# Mutating a nanobody against a Frankiaceae helicase

The target is a helicase from Frankiaceae, possibly a single domain of it: MNNEPQIAAADRARRRERLEHSVQQLSDAQVQADEDEFRLGLAALREFSHNHGHTRVPDGQLDPSGFPLATWVAGQRVAHLEDRLPPARRSALERIPGWQWEPATQR

The starting nanobody, numbered sequentially along its chain: QVQLVESGGGLVQAGGSLRLSCAASGFTSPILQMAWYRQAPGKEREWVAAIFAGRVGTKYADSVKGRFTISRDNAKNTVYLQMNSLKPEDTAVYYCYVFTDDPYWGQGTQVTVSA

Predicted structure:
């Protein structure tokens, strides 16, 4: 009997440690995935701007490569509106020729 | 030096399956996209399936949804296309595509689906 509480505590500690490690790995992976997605979206938008002379991506349209550019662009505009867009990302988008934060929408 | 080595093409009867592989090597920048395109005789190259970085995940052309599955092995930098329930209209040269800061194309592998 006297070892069951100590064994159970050790098991809980090991489970907690594994969980904490897994959460950190997921957090790091999420940060990297988010950065990669931004680079990809920016590259797709740059190509769209080059080909069309503007950044008014048609609603629901996929890029010729299957990338959901319209959805991605809308997400960046919403993040900016909600003050969630990091300054570096704001600057990167603003350097795209023809970029507008509120294209053809009322205030 | 960047290399894309495709394999797995061939001749198969309608309703059959093939698995294409593309081993990517020599990349020094992060791979943001791996994809398959195809080109049938007399037609333009068309997108088939892609794995995108981030939360976008996998996407498929409507003509192959439910029949084809794209996957990757990150340890080997290899992308696969599992092609099931093949139809004669799937006959084409299939090209591996990788995007980093630049696009890279494989040489293509022939898939022929006979009636």
């Amino acid at each position: 009997m006297n070892n069951e509480p100590q064994i159970a505590a050790a098991d809980r500690a090991r489970r907690r440690e594994r969980l904490e490690h897994s959460v950190q790995q997921l957090s790091d992976a999420q940060v990297q995935a988010d950065e990669d997605e931004f680079r990809l979206g920016l590259a797709a938008l740059r190509e769209f701007s080059h080909n069309h002379g503007h950044t008014r991506v048609p609603d629901g349209q996929l890029d010729p490569s299957g990338f959901p550019l319209a959805t991605w662009v809308a997400g960046q505009r919403v993040a900016h509106l909600e003050d969630r867009l990091p300054p570096a990302r704001r600057s990167a988008l603003e350097r795209i020729p023809g970029w507008q934060w509120e294209p053809a929408t009322q205030r | 030096q960047v290399q894309l080595v495709e394999s797995g093409g061939g001749l198969v009867q309608a309703g059959g399956s093939l698995r294409l592989s593309c081993a990517a090597s020599g990349f020094t920048s992060p791979i943001l996209q791996m994809a398959w395109y195809r080109q049938a005789p007399g037609k333009e190259r068309e997108w088939v399936a892609a794995i995108f970085a981030g939360r976008v995940g996998t996407k498929y052309a409507d003509s192959v949804k439910g029949r084809f599955t794209i996957s990757r092995d990150n340890a080997k930098n290899t992308v696969y296309l599992q092609m099931n329930s093949l139809k004669p209209e799937d006959t084409a040269v299939y090209y591996c595509y990788v995007f980093t800061d630049d696009p890279y194309w494989g040489q293509g592998t022939q898939v022929t689906v006979s009636a």

Every structure and outcome here is a computed prediction rather than a measurement.

## 1. R55T

Q: The binder's Arg55, in CDR2, hydrogen-bonds through its backbone to target Glu37. Does the R55T variant retain less affinity than the starting design?

A: No, it is predicted to retain about the same. Threonine keeps the backbone bond and adds another hydrogen bond to Glu37, apparently an even trade. The starting design remains the current lead.

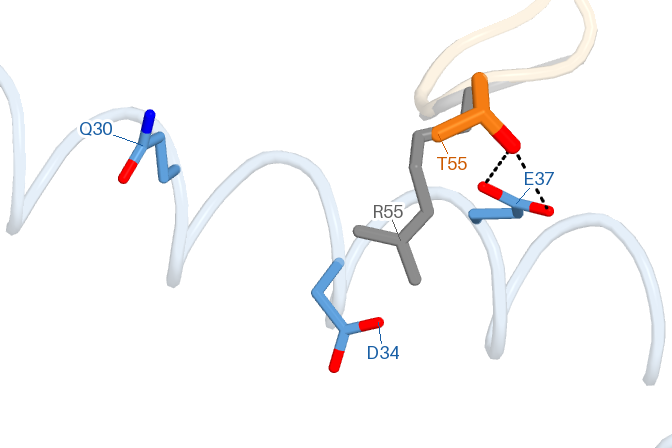
R55T near target Asp34 and Glu37, with the old side chain gray, the new one orange and target residues blue. Here and below, any dashes link polar atoms that lie close in one sampled model; some don't hold up in repeat predictions, and the text doesn't count them.

## 2. P30S

Q: Pro30, in the binder's CDR1, only grazes target Arg39. Should we expect P30S to leave binding intact, or change it?

A: Change it, for the better, by prediction. Serine merely brushes target Asp36 and Arg39, so contacts explain little; removing proline's ring may let the loop settle. This variant becomes the current lead.

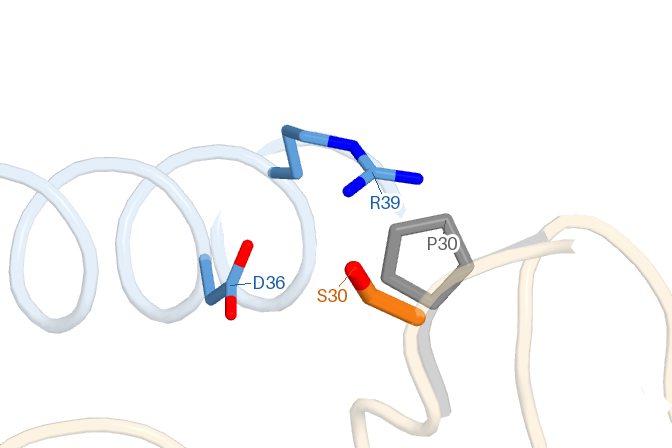
P30S beside target Asp36 and Arg39.

## 3. R55G

Q: In the current lead, binder Arg55 also forms a salt bridge with target Asp34. Would R55G hurt how the nanobody sticks?

A: Yes, it is predicted to hurt. The backbone bond to target Glu37 survives, but glycine has no side chain to offer these acidic residues, which probably accounts for the loss.

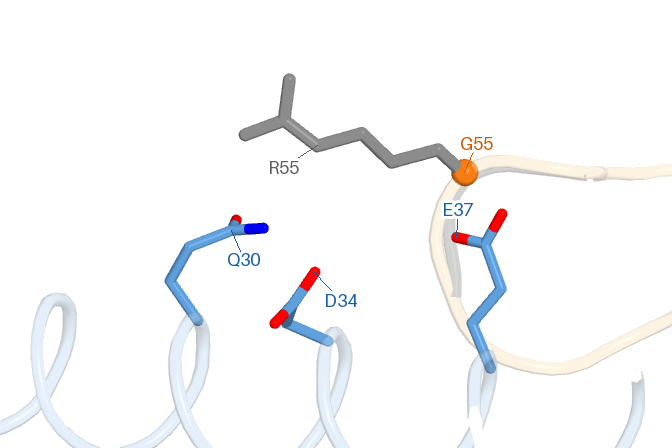
R55G near target Asp34 and Glu37.

## 4. S30A + A53R

Q: Binder Ser30 brushes target Asp36 and Arg39, while Ala53 in CDR2 rests against Asp36. What happens to binding with S30A + A53R?

A: It probably deteriorates. Arg53 makes a salt bridge to Asp36, and binder Trp47 and Lys59 gain contact with target Pro64 and Gly66, respectively. But Ala30 has no steady partner, and binder Arg55 and Val56 lose their bond and packing with target Glu37. The long arginine may displace CDR2, though either mutation could be responsible.

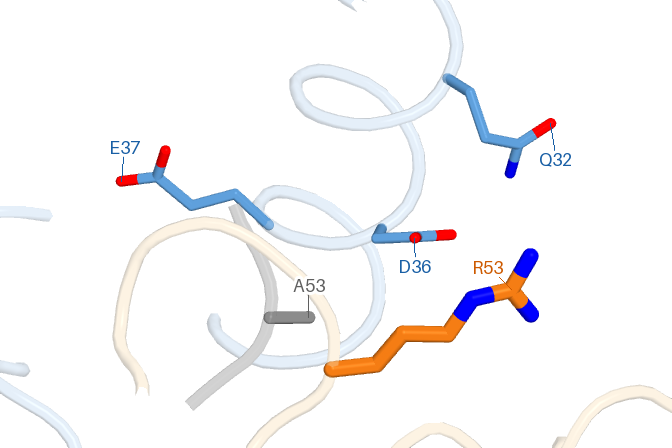
A53R near target Gln32, Asp36 and Glu37.

## 5. S30T + D101V

Q: Binder Ser30 lies lightly against target Asp36 and Arg39, and Asp101 in CDR3 forms a salt bridge with Arg39. Were the binder to carry S30T + D101V, how would it fare?

A: Likely worse than the current lead. Thr30 grazes only Asp36, and Val101 makes no lasting contact. Losing the charge pair is the plausible cause, although it is not tested alone.

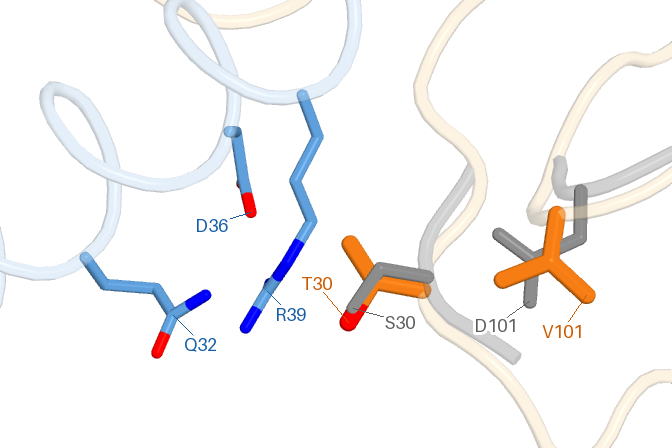
S30T + D101V near target Asp36 and Arg39.

## 6. L32I + F52L

Q: Binder Leu32, in CDR1, packs against the target's helical Asp36, Arg39 and Leu40. Phe52, in CDR2, spans target Leu40, Gly66 and Phe67. Would you expect L32I + F52L to destabilise the complex?

A: Yes, likely severely, and no reliable binding arrangement emerges. Both replacements are hydrophobic, so shape may be the problem: isoleucine branches closer to the backbone, and leucine lacks the flat ring.

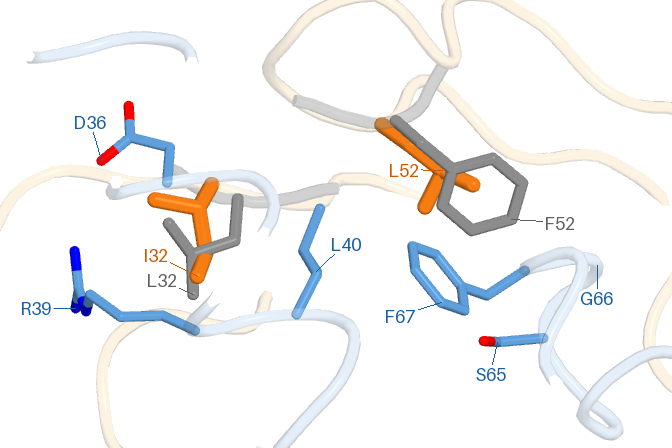
L32I + F52L with target Asp36, Arg39, Leu40 and Phe67.

## 7. S30P + F99L

Q: Binder Ser30 skims target Asp36 and Arg39, and Phe99 in CDR3 lies against target Leu40 and Ala43. Does the S30P + F99L variant retain less affinity than the current lead?

A: Yes, it is predicted to retain less. Pro30 keeps the light contacts, while Leu99 only just reaches Leu40. Thinner hydrophobic packing may cost something, but restoring proline also undoes an earlier gain.

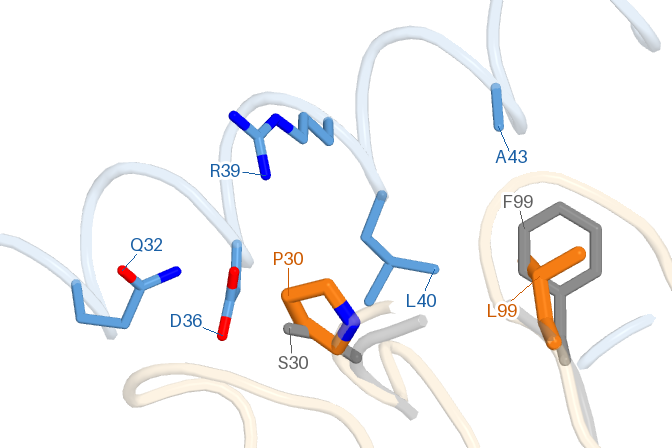
S30P + F99L near target Arg39, Leu40 and Ala43.

## 8. S30I + Q33N

Q: In the binder's CDR1, Ser30 grazes target Asp36 and Arg39, and Gln33 grazes Leu40 and Ser65. Should we expect S30I + Q33N to leave binding intact?

A: No, expect a change much for the worse, with no dependable placement on the target. Such faint contacts do not explain so large a fall. Isoleucine may suit the polar surroundings poorly, or asparagine may be too short.

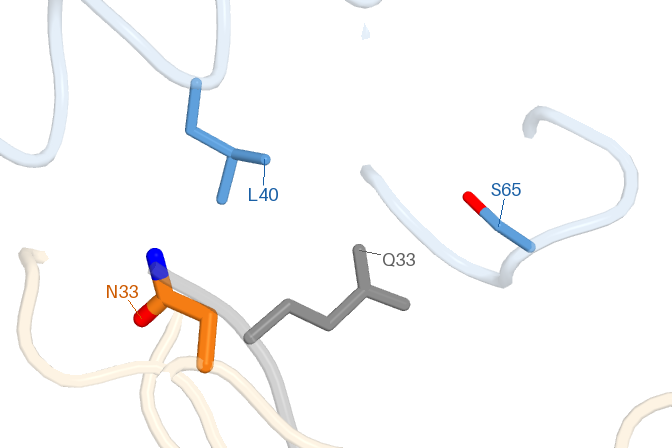
Q33N, laid onto the earlier design's pose, near target Leu40 and Ser65.

## 9. Q33R + D101S

Q: Binder Gln33 sits at the edge of target Leu40 and Ser65, and Asp101 pairs with target Arg39. Would Q33R + D101S hurt binding?

A: Yes, it is predicted to hurt badly, and the docking becomes uncertain. Serine cannot make the salt bridge, while arginine brings bulk and charge near a hydrophobic leucine. Either could be to blame.

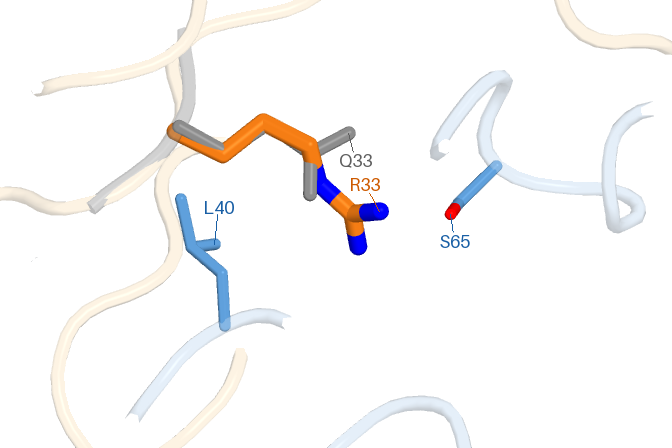
Q33R near target Leu40 and Ser65.

## 10. F52M + G54P

Q: Binder Phe52 covers target Leu40, Gly66 and Phe67, while Gly54 in CDR2 skims Ala33 and Glu37. What happens to binding with F52M + G54P?

A: It probably deteriorates. Met52 packs only against Phe67, and Pro54 has no steady contact. Binder Arg55 gains packing and a salt bridge to Glu37 but loses its backbone bond, and Val56 leaves target Pro68. Proline may be reshaping the loop, on top of methionine's reduced coverage.

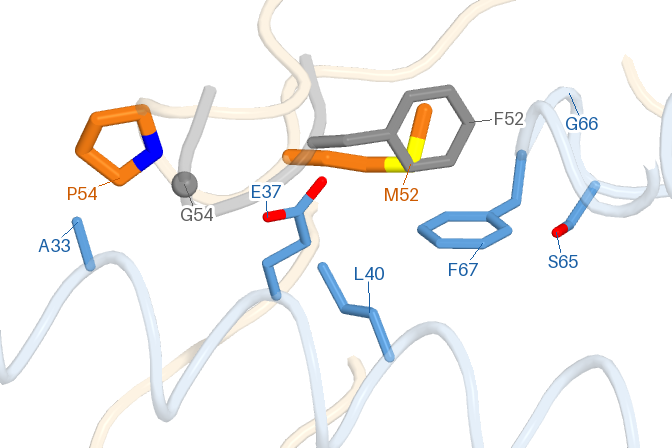
F52M + G54P near target Glu37, Leu40 and Phe67.

## 11. R55K + V56F

Q: Binder Arg55 bonds with target Asp34 and Glu37, and its CDR2 neighbour Val56 touches target Glu37 and Pro68. Were the binder to carry R55K + V56F, how would it fare?

A: Likely better than the current lead, which it replaces. Lys55 keeps the backbone bond and forms its salt bridge with Glu37. Phe56 retains valine's contacts and extends to target Phe67, Thr71 and Trp72. Covering that aromatic patch and pairing with the acid may both contribute.

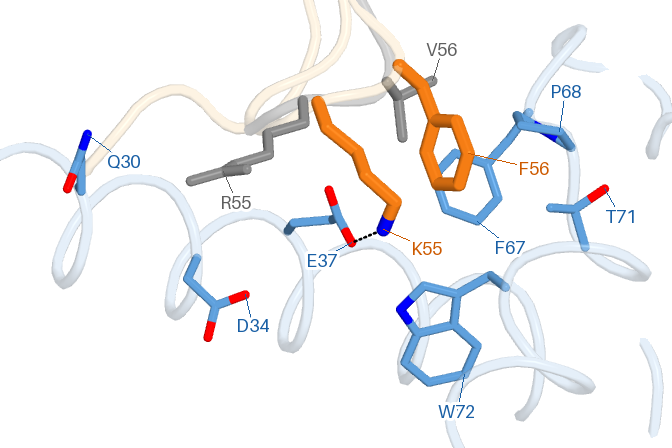
R55K + V56F with target Glu37, Phe67, Pro68, Thr71 and Trp72.

## 12. S30P + F99A

Q: Binder Ser30 now brushes target Gln32 as well as Asp36 and Arg39, and Phe99 still covers Leu40 and Ala43. Would you expect S30P + F99A to destabilise the complex?

A: Yes, likely a great deal, with no trustworthy bound structure. The same proline paired with Leu99 cost less, which suggests that position 99 needs bulk, though that comparison comes from an earlier lead.

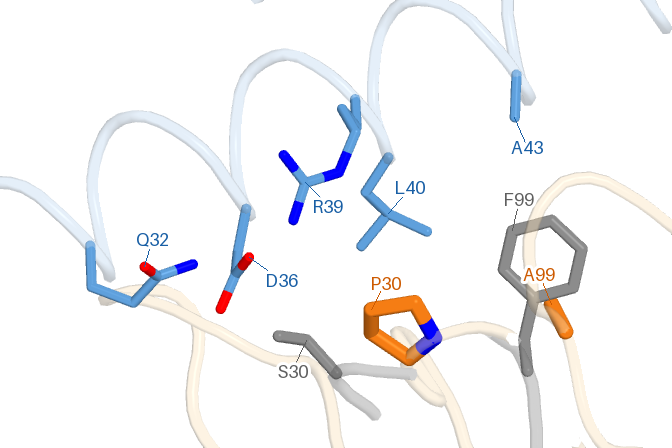
S30P + F99A near target Arg39, Leu40 and Ala43.

## 13. K55T

Q: Binder Lys55 holds target Glu37 by a backbone hydrogen bond and a salt bridge. Does the K55T variant retain less affinity?

A: Yes, it is predicted to retain less. Threonine keeps the backbone bond but replaces the salt bridge with a neutral hydrogen bond. It matched arginine in the starting design, where there was no salt bridge to lose, so the charge probably matters once it has a partner.

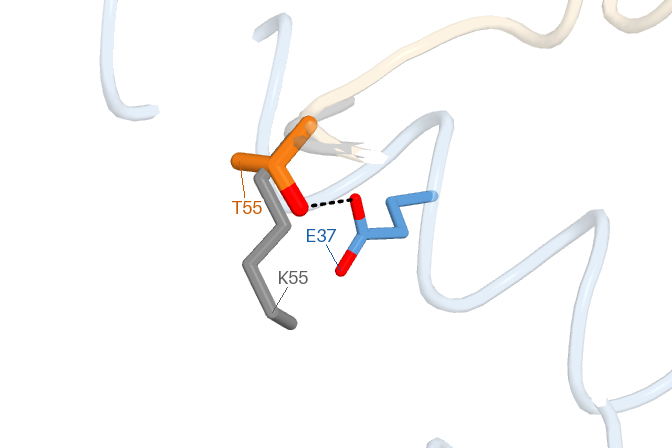
K55T beside target Glu37.

## 14. L32F

Q: Binder Leu32 nestles against target Asp36, Arg39 and Leu40. Should we expect L32F to leave binding intact, or change it?

A: Change it, much for the worse, by prediction, with no credible docking. This mutation acts alone, so the position is clearly sensitive. A rigid ring probably cannot fit against the helix as leucine does.

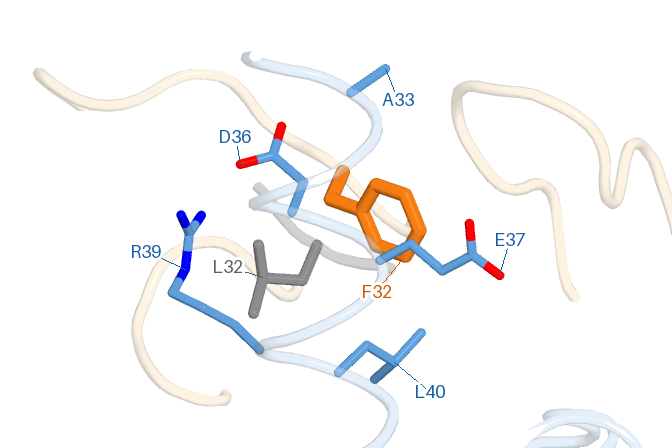
L32F with target Asp36, Arg39 and Leu40.

## 15. L32Y + A53D

Q: Binder Leu32 contacts target Asp36, Arg39 and Leu40, and Ala53 also leans on Asp36. Would L32Y + A53D hurt binding?

A: Yes, it is predicted to hurt greatly. Tyr32 leaves Arg39, reaches target Ala33 and hydrogen-bonds to Glu37, while Asp53 only grazes Ala33. The binder gains contacts along the target's loop, but Phe52 loses Leu40, Lys55 its backbone bond, and Phe99 target Ala43. The ring may push the binder aside, and Asp53 may be repelled by Asp36.

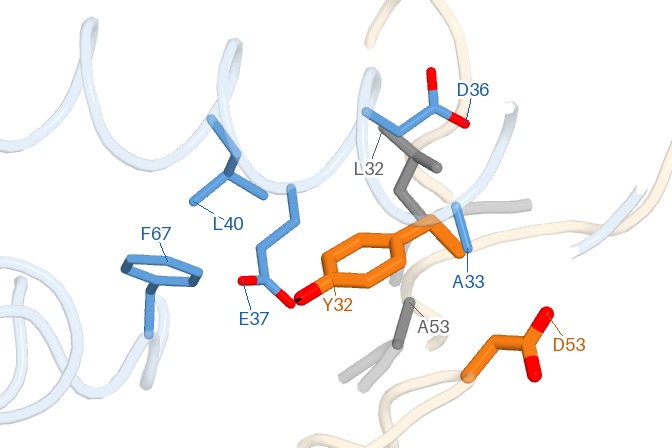
L32Y + A53D near target Asp36, Glu37 and Leu40, with the old binder laid onto the new pose.

## 16. F52N + D101E

Q: Binder Phe52 packs against target Leu40, Gly66 and Phe67, and Asp101 pairs with target Arg39. What happens to binding with F52N + D101E?

A: It probably improves, and this variant becomes the current lead. Asn52 still touches Leu40 and Phe67 and hydrogen-bonds to the Gly66 backbone, while Glu101 preserves the salt bridge. Binder Gln33 now packs and hydrogen-bonds with target Ser65. Better polar pairing with the loop may explain the gain, but glutamate's extra reach could also help.

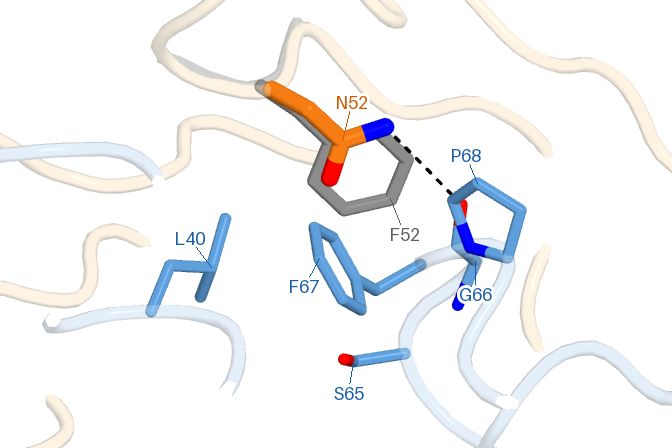
F52N near target Leu40, Ser65, Gly66 and Phe67.

## 17. S30T + G54I

Q: Binder Ser30 skims target Gln32, Asp36 and Arg39, and Gly54 skims Ala33 and Glu37. Were the binder to carry S30T + G54I, how would it fare?

A: Likely far worse than the current lead, with no convincing placement. Position 54 may need glycine's small size or backbone freedom, though Thr30 could share the blame.

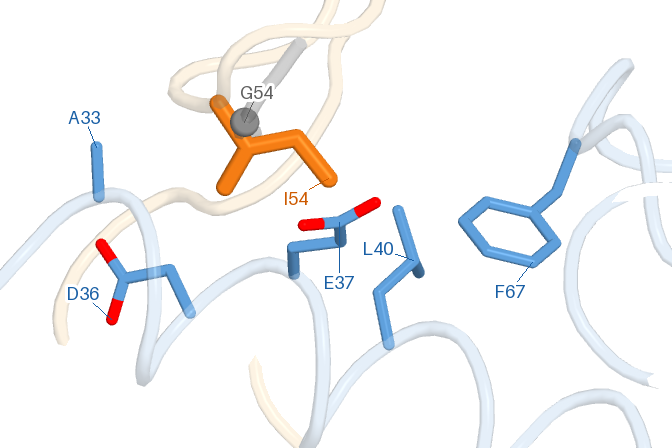
G54I near target Ala33, Asp36 and Glu37.

## 18. L32F + G54S

Q: Binder Leu32 sits against target Asp36, Arg39 and Leu40, with Gly54 just touching Ala33 and Glu37. Would you expect L32F + G54S to destabilise the complex?

A: Yes, likely severely, and the binding position is again uncertain. L32F alone did as much to the previous lead, so we learn little about Ser54.

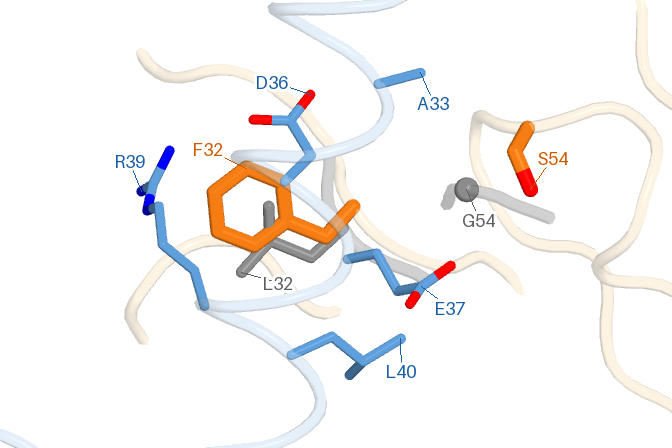
L32F + G54S, laid onto the earlier design's pose, near target Ala33, Asp36, Glu37 and Leu40.

## 19. N52Y + F56K

Q: Binder Asn52 touches target Leu40 and Phe67 and bonds to the Gly66 backbone. Phe56 covers target Glu37, Phe67, Pro68, Thr71 and Trp72. Does the N52Y + F56K variant retain less affinity?

A: Yes, far less is predicted, and no reliable complex emerges. Tyrosine probably cannot reproduce asparagine's bond, and lysine puts a charge on a largely hydrophobic patch. Their effects cannot be separated.

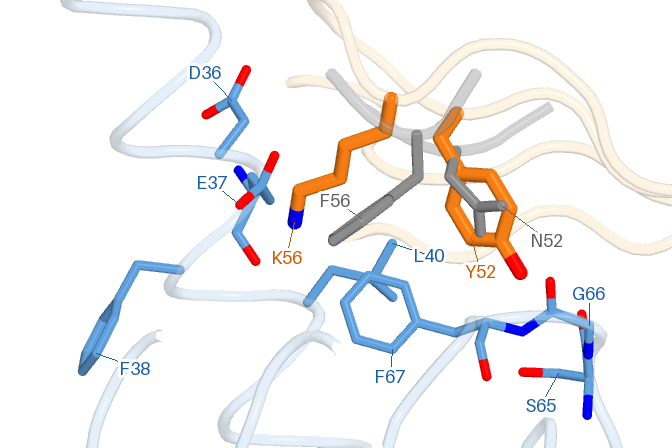
N52Y + F56K, laid onto the earlier design's pose, near target Glu37, Leu40, Gly66 and Phe67.

## What this target wants

The best design is variant 16, carrying P30S + F52N + R55K + V56F + D101E. Its modelled interface is confident, and it is predicted to bind far better than the start.

Its sequence: QVQLVESGGGLVQAGGSLRLSCAASGFTSSILQMAWYRQAPGKEREWVAAINAGKFGTKYADSVKGRFTISRDNAKNTVYLQMNSLKPEDTAVYYCYVFTEDPYWGQGTQVTVSA

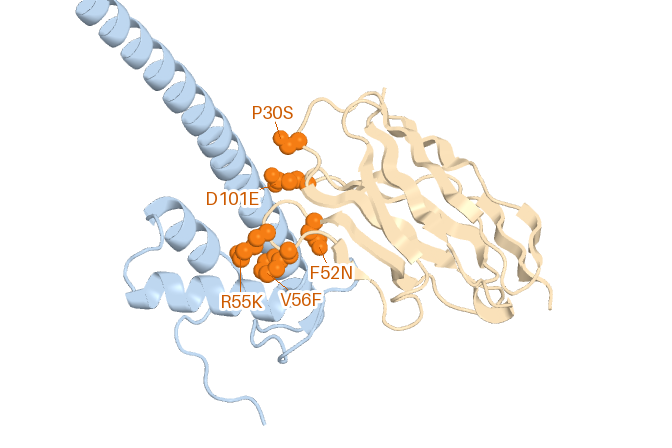
The final complex, with the target pale blue, the binder pale orange and side chains that differ from the start as orange spheres.

The predictions favor a binder that grips both the target's helix around Leu40 and its loop from Leu62 to Pro68. Hydrophobic packing comes from binder Leu32 and Phe99 on the helix, and Phe56 by target Phe67 and Trp72. Complementary charges flank it: Lys55 for target Glu37, and an acid at 101 for target Arg39.

The target's loop appears to want hydrogen bonds. Binder Gln33 and Asn52 supply them to Ser65 and Gly66, joined by the unmutated framework residues Tyr37 and Trp47, which bond to the backbones of target Pro64 and Ser65.

The predictions also favor keeping binder Ser30, Ala53 and Gly54 small. They argue against a ring at 32, a smaller side chain at 99, or lost charge at 55 or 101. Much of this rests on paired mutations; the most direct evidence is for serine over proline at 30, leucine over phenylalanine at 32, and a positive charge at 55 that reaches a target acid.